The target is a glutaredoxin from Caudoviricetes.

Target sequence: MKDEFLIYSKVGCGYCDKLAALMSQHNIPHTKLTLGEDYTIDDFVEKFGRTTFPRVLFNEELVGGMRETAQYLVKHGYVTK

Starting nanobody binder, numbered sequentially like the target: EVQLVESGGGLVQAGGSLGLSCSASGLTIGNNINGWYRQAPGKQREFVARILPGGTTNYADTVKGRFTISRDNAKNTVYLQMNSLKPEDTAVYYCSSLKVFKAKYWGQGTLVTVSS

Computed backbone of the complex, before any changes:
Amino acid sequence: MKDEFLIYSKVGCGYCDKLAALMSQHNIPHTKLTLGEDYTIDDFVEKFGRTTFPRVLFNEELVGGMRETAQYLVKHGYVTK
Amino acid sequence: EVQLVESGGGLVQAGGSLGLSCSASGLTIGNNINGWYRQAPGKQREFVARILPGGTTNYADTVKGRFTISRDNAKNTVYLQMNSLKPEDTAVYYCSSLKVFKAKYWGQGTLVTVSS
Repeated sequence: MKDEFLIYSKVGCGYCDKLAALMSQHNIPHTKLTLGEDYTIDDFVEKFGRTTFPRVLFNEELVGGMRETAQYLVKHGYVTK
Repeated sequence: EVQLVESGGGLVQAGGSLGLSCSASGLTIGNNINGWYRQAPGKQREFVARILPGGTTNYADTVKGRFTISRDNAKNTVYLQMNSLKPEDTAVYYCSSLKVFKAKYWGQGTLVTVSS
């Protein structure tokens, strides 16, 4: 199994938690990574620039933040609504 | 082509020990977050253990004190030593390797059966 969403998160990120919960609810494979545990702020800025949480990758492609990821999930049939 | 291949699964009596290996090819595990997960019949896959590039380890509460994750960068291999096994540990065990800021890769699994 190789298709998995990567959610770049931090402690206290409400949108990050909501997105992870949505994916779990729909059995969508994902991994939530946490600032300070799995990566540094410098690594985050180097990869994504100065931006907000969450950032989401799928198969090495940037999906975006919460809004873009929710749209992606609907568009690609992971979630109906 | 990236491949992760688990080995070492089998049948063991409760209270026994078993060592799992995960050999990687097509990627270098040393800078990845490497982990073990398991899936029992009828259940969702659950986290077991992980080891970060710096050597920090994390374990699920259900296995703390009994399981030890390690890696050998020269052999490009991740290990899971499982001690004090219980019937509840029966599952297919999967290794994973996460290349931070790229992708997460999975092995095909090895079955561990713990008899009472």

All structures here are computed, and every effect on binding is a prediction drawn from them, not a measurement.

## Step 1: positions 52 and 100

Would we expect Leu52Ser in the binder's CDR2, with Val100Leu in CDR3, to weaken binding?

Result: No, better binding is predicted, and this variant becomes the parent. Leu52 only grazes the target's Glu37, whereas the small, polar Ser52 hydrogen-bonds to that residue's backbone and to Asp38. Val100 hardly reaches the target, while the longer Leu100 packs against its Tyr8, Tyr39 and Asp43. Either change could account for the gain.

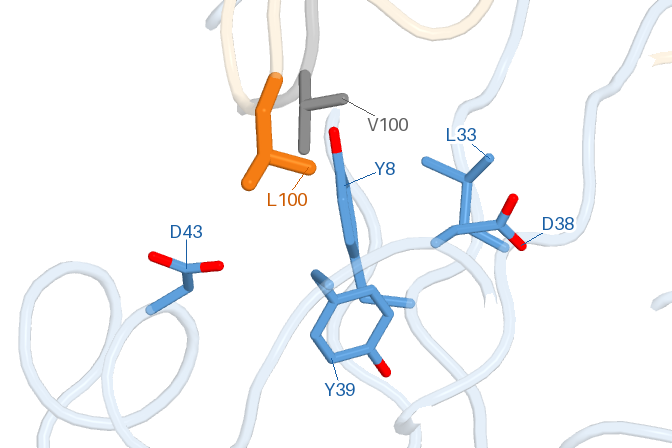
Val100Leu beside the target's Tyr8, Tyr39 and Asp43, with the old side chain gray, the new one orange and target residues blue. Dashes in these pictures mark polar contacts in a single prediction; the description keeps to bonds found in a majority of the models.

## Step 2: positions 101 and 104

Does binding get worse or better with Phe101Tyr and Lys104Asp, both in CDR3?

Result: Much worse, by prediction, with no reliable bound structure. In the parent, Phe101 nestles among the target's Tyr8, Asp43, Lys47, Phe48 and Leu57. Lys104 forms a salt bridge with the target's Glu4 and a hydrogen bond to Thr31. Aspartate might repel Glu4, but we cannot yet separate the two changes.

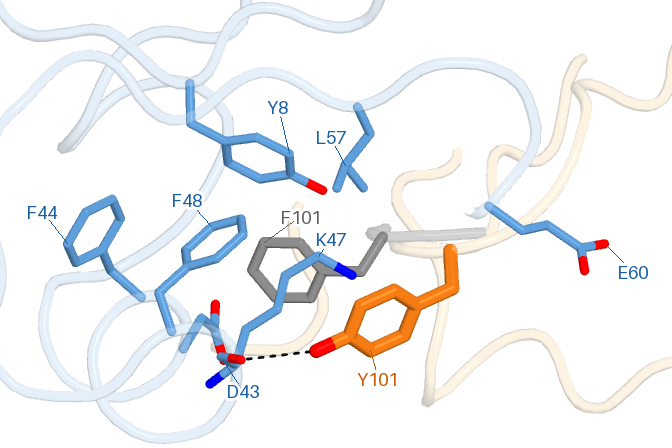
Phe101Tyr with the target's Tyr8, Lys47, Phe48 and Leu57.

## Step 3: position 101

Is Phe101Tyr alone favourable or unfavourable?

Result: Strongly unfavourable in the model, which finds no convincing placement for the binder. One added hydroxyl is enough. The pocket between the target's strands and helix probably lacks either room or a hydrogen-bond partner for it.

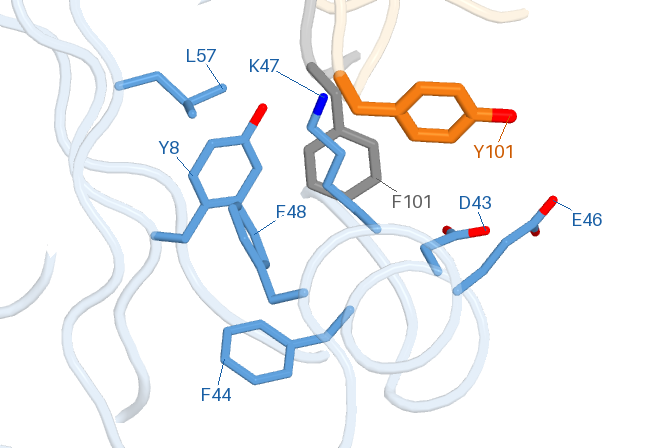
Phe101Tyr with the target's Tyr8, Asp43, Phe44 and Phe48.

## Step 4: positions 52 and 56

Should we anticipate weaker binding from Ser52Leu and Thr56Lys in CDR2?

Result: No, comparable binding is anticipated, and the parent stays. The binder shifts, and Leu52 trades serine's hydrogen bonds for packing on the target's Thr31, Leu33 and Asp38. Lys56 rests on the target's Glu37, as threonine does, and adds a salt bridge. The binder's Arg50 switches its salt bridge from Asp38 to Glu4. Gains and losses seem to cancel.

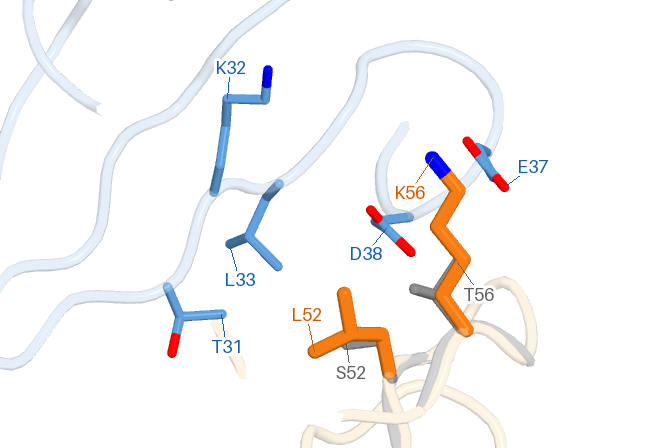
Ser52Leu and Thr56Lys near the target's Leu33, Glu37 and Asp38, with the old binder laid onto the new pose.

## Step 5: positions 52 and 101

Which way does binding move with Ser52Ile and Phe101Ser?

Result: It is predicted to fall sharply, and the complex cannot be modelled with confidence. Isoleucine cannot make Ser52's side-chain hydrogen bonds, and serine would leave Phe101's pocket largely empty. Given step 3, position 101 is the likelier culprit.

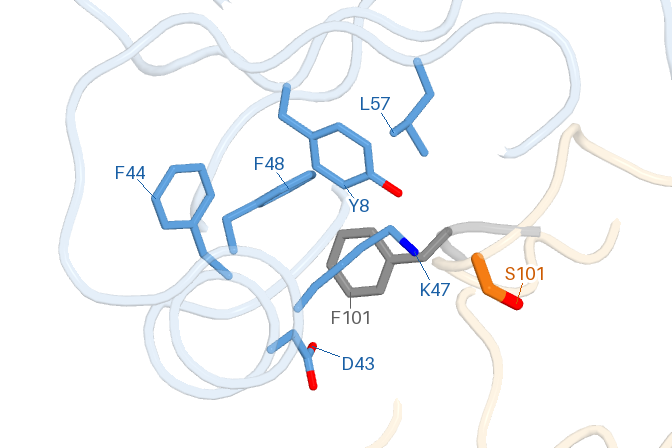
Phe101Ser with the target's Tyr8, Lys47, Phe48 and Leu57.

## Step 6: positions 100 and 101

Do Leu100Phe and Phe101Arg help or hinder?

Result: They are predicted to hinder greatly, leaving no dependable pose. Arginine would bring a charge into a largely hydrophobic pocket beside the target's Lys47, and phenylalanine might crowd the space leucine fills by Tyr8 and Tyr39. Neither is tested alone.

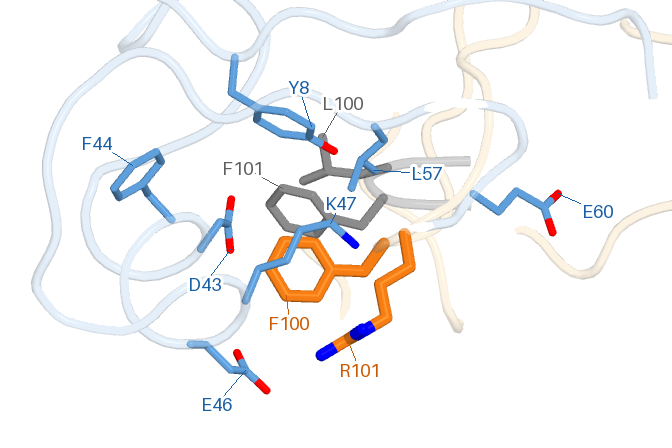
Leu100Phe and Phe101Arg with the target's Tyr8, Asp43, Lys47 and Leu57.

## Step 7: positions 56 and 104

Would Thr56Ala with Lys104Phe be expected to bind less well than the parent?

Result: No, similar binding is expected, and the parent is kept. Ala56 gives up most of threonine's contact with the target's Glu37. Phe104 loses the salt bridge but lies against the target's Glu4 and Leu6, while the binder's Tyr37 picks up a hydrogen bond to Thr31. Packing can apparently stand in for charge here.

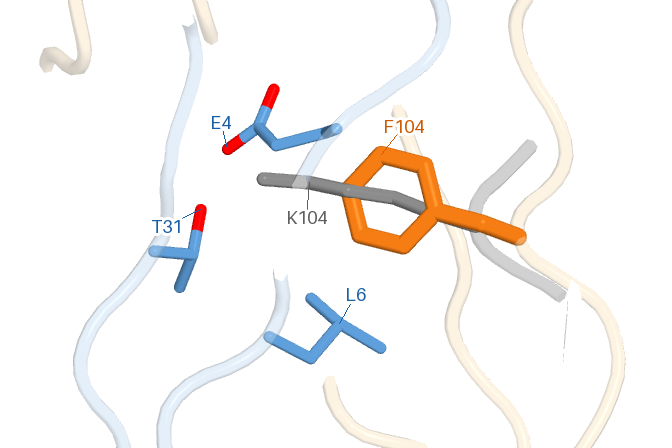
Lys104Phe with the target's Glu4, Leu6 and Thr31.

## Step 8: positions 100 and 104

Is binding better or worse with Leu100Val and Lys104Arg?

Result: Worse, the model suggests. Arg104 keeps lysine's links to the target's Glu4 and Thr31. Val100, however, only brushes the target's Tyr8 and Tyr39, and the neighbouring Phe101 loses touch with Leu57. Read alongside step 1, this points to leucine's extra reach being useful.

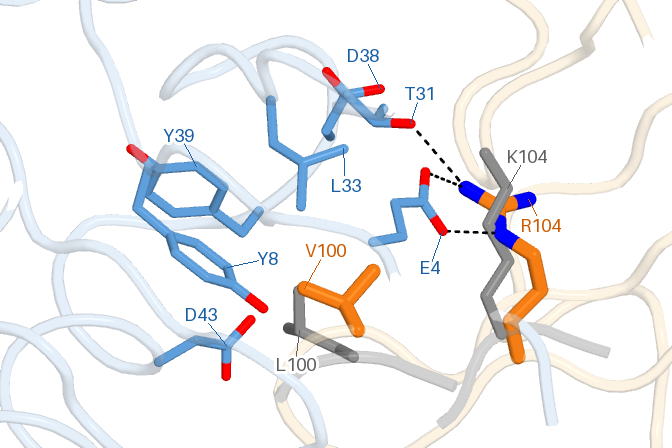
Leu100Val and Lys104Arg with the target's Glu4, Tyr8, Thr31 and Tyr39.

## Step 9: positions 101 and 104

How should we rate Phe101Tyr paired with Lys104Ile?

Result: Highly unfavourable, as computed, with no trustworthy structure. Isoleucine cannot form a salt bridge with the target's Glu4. But Tyr101 causes such a drop by itself, so we learn little about position 104.

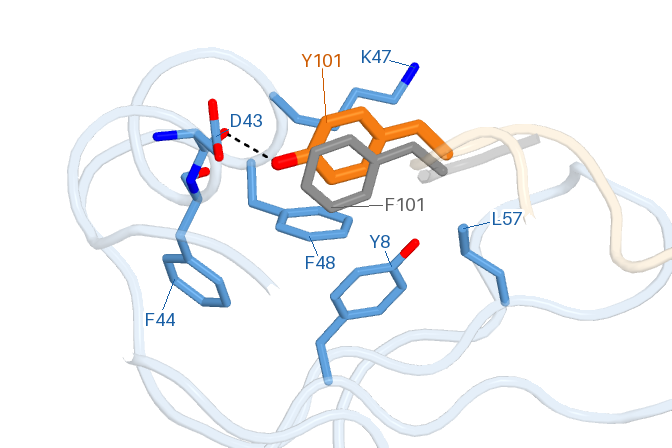
Phe101Tyr with the target's Tyr8, Asp43, Lys47 and Phe48.

## Step 10: position 33

Would we anticipate a loss of binding from Ile33Arg in CDR1?

Result: No, predicted binding is about level, so the parent stands. The binder's Ile33 packs on the target's Leu33 and Asp38. Arginine instead forms a salt bridge with Asp38 and hydrogen-bonds to the backbone of Lys32. Meanwhile the binder's Arg50 loses its own bridge to Asp38, so the new charge seems merely to replace an existing one.

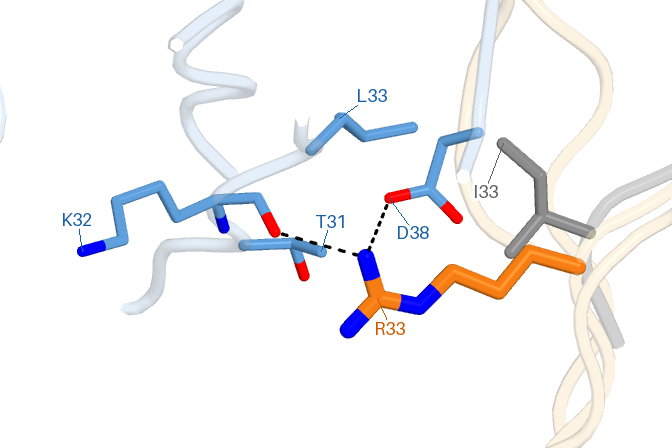
Ile33Arg with the target's Lys32, Leu33 and Asp38.

## Step 11: positions 100 and 104

Do Leu100Gly and Lys104Arg make binding worse or better?

Result: Far worse, according to the model, which cannot place the binder securely. Arg104 preserves its position's contacts in step 8, so suspicion falls on glycine, which has no side chain to lay against the target's Tyr8, Tyr39 and Asp43.

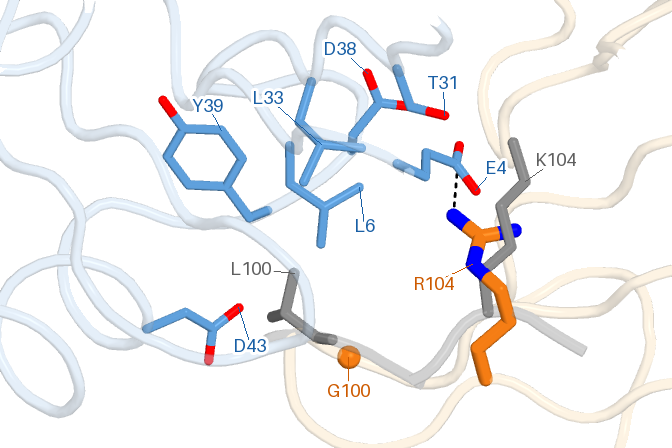
Leu100Gly and Lys104Arg with the target's Glu4, Thr31, Tyr39 and Asp43.

## Step 12: positions 103 and 104

Are Ala103Pro and Lys104Arg, together in CDR3, favourable or unfavourable?

Result: Favourable in the prediction, and this is the new parent. Ala103 touches the target's Met1 and makes a backbone hydrogen bond to Glu60. Proline packs on Glu60 instead, and the binder's Lys102 gains a salt bridge to it. Arg104 still holds the target's Glu4 and Thr31. Proline may steady the loop, though its share of the gain is not isolated.

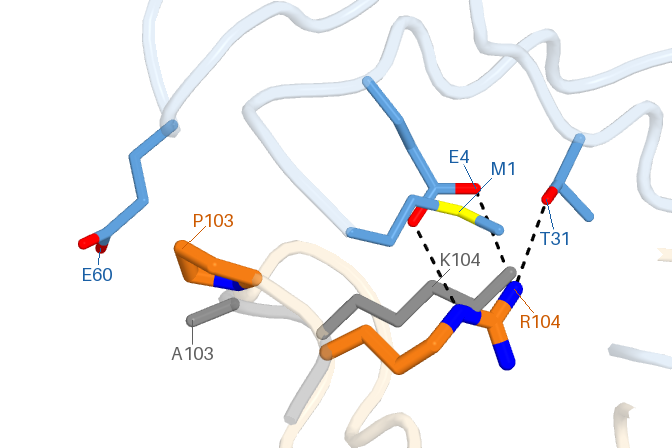
Ala103Pro and Lys104Arg with the target's Met1, Glu4, Thr31 and Glu60.

## Step 13: position 56

Should Thr56Lys on its own be expected to weaken binding?

Result: Yes, much weaker binding is expected, and no credible pose emerges. Thr56 rests on the target's Glu37, seemingly a natural partner for lysine, so the contacts do not explain this. Lysine is tolerated in step 4, but with Leu52, a shifted pose and an earlier parent.

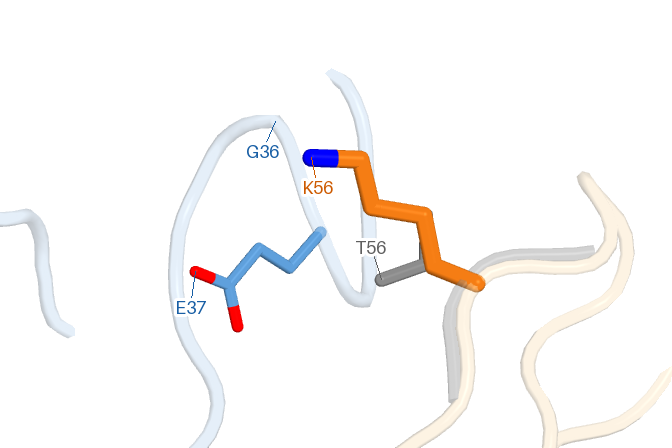
Thr56Lys near the target's Gly36 and Glu37, with the variant laid onto the earlier design's pose.

## Step 14: positions 52 and 100

Does binding rise or fall with Ser52Arg and Leu100Glu?

Result: It falls steeply in the prediction, and the bound arrangement is uncertain. Arginine may be too long for serine's place against the target's Glu37 and Asp38. Glutamate would replace hydrophobic packing with a negative charge near the target's Asp43. Either could be responsible.

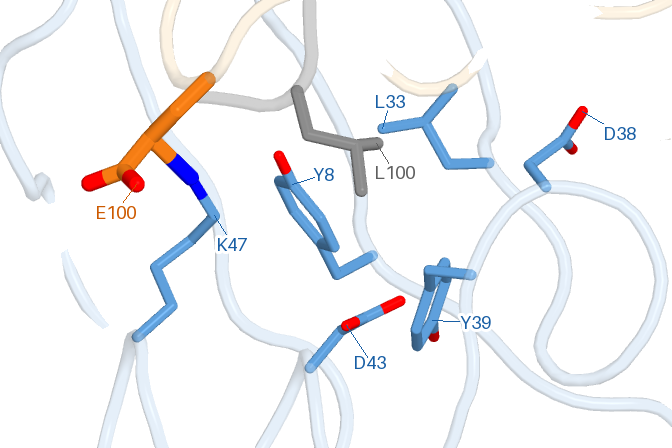
Leu100Glu with the target's Tyr8, Asp38, Tyr39 and Asp43.

## Step 15: position 100

Is Leu100Pro good or bad for binding?

Result: Very unfavourable, as modelled, with no well-defined complex. Proline lacks leucine's reach toward the target's Tyr8 and Tyr39, and it constrains the backbone right beside Phe101. What CDR3 accepts at position 103 does not carry over to position 100.

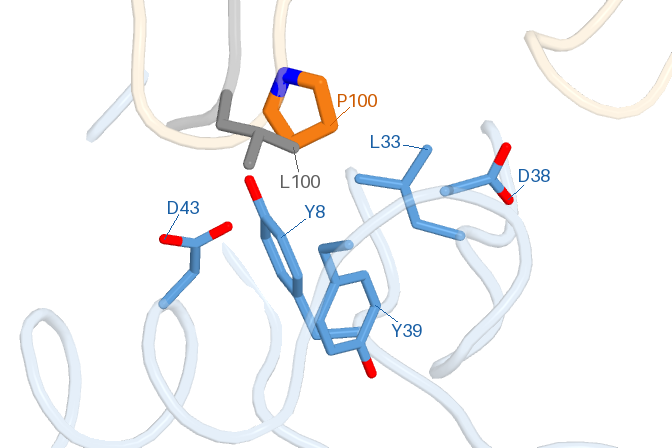
Leu100Pro with the target's Tyr8, Tyr39 and Asp43.

## Step 16: position 102

Would we expect Lys102Gly in CDR3 to bind less well than the parent?

Result: No, far better binding is predicted, and it becomes the parent. Lysine's packing and salt bridge with the target's Glu60 disappear, and glycine only skims Leu6 and Glu60. The backbone hydrogen bond to the target's Tyr8 passes from Phe101 to Leu100. Lost contacts cannot explain a gain, but glycine's flexibility may let the loop settle more comfortably.

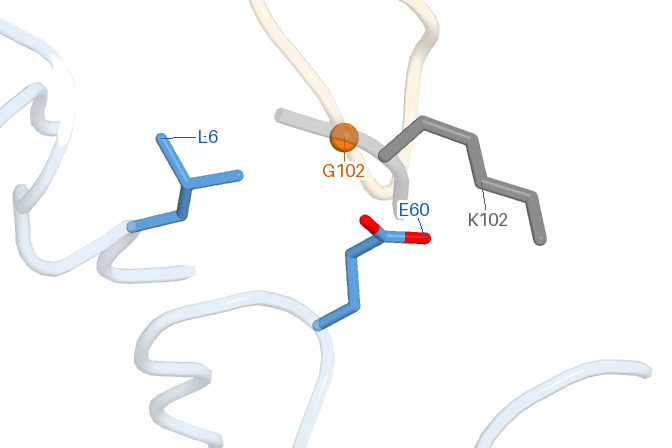
Lys102Gly with the target's Leu6 and Glu60.

## Step 17: positions 52 and 56

Is binding worse or better with Ser52Thr and Thr56Leu?

Result: Worse, by prediction, so the parent remains. Leu56 packs on the target's Glu37, as Thr56 does. Thr52 retains a hydroxyl but loses the hydrogen bonds to Glu37 and Asp38, perhaps because its methyl group gets in the way. That loss is the likelier cause.

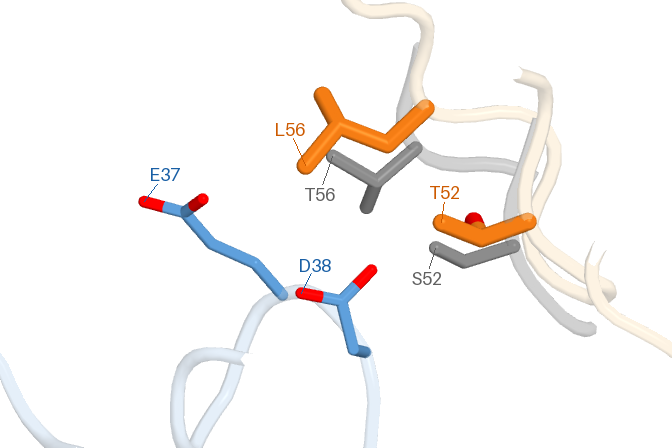
Ser52Thr and Thr56Leu with the target's Glu37 and Asp38.

## What the target wants

The best design comes from step 16. It carries Leu52Ser, Val100Leu, Lys102Gly, Ala103Pro and Lys104Arg, has a confidently modelled interface, and is predicted to bind far better than the starting nanobody.

Final sequence: EVQLVESGGGLVQAGGSLGLSCSASGLTIGNNINGWYRQAPGKQREFVARISPGGTTNYADTVKGRFTISRDNAKNTVYLQMNSLKPEDTAVYYCSSLKLFGPRYWGQGTLVTVSS

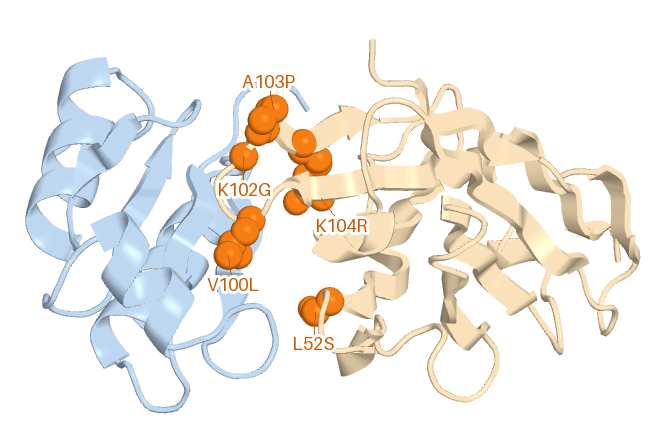
The final complex, with the target pale blue, the binder pale orange and side chains that differ from the start as orange spheres.

The predictions favour a hydrophobic core in the binder's CDR3: Phe101 among the target's Tyr8, Asp43, Lys47, Phe48 and Leu57, and Leu100 against Tyr39 and Asp43. The binder's Leu98 and Ile33, on the target's Leu33, extend that packing. Next along the loop, they favour glycine at 102 and proline at 103, with Arg104 facing the target's Glu4, although that charge appears replaceable.

At the target's acidic Glu37 and Asp38, they favour the binder's Arg50 for a salt bridge, a small Ser52 for hydrogen bonds and Thr56 for packing.

They argue against replacing Phe101, even with tyrosine, and against proline at 100. Shorter, bulkier or acidic residues at 100 also look poor, though these appear only in paired changes. Nor do they reward adding positive charge simply because an acid is nearby: Arg33 brings no predicted gain, Lys56 alone brings a large loss, and the greatest single improvement gives up a salt bridge.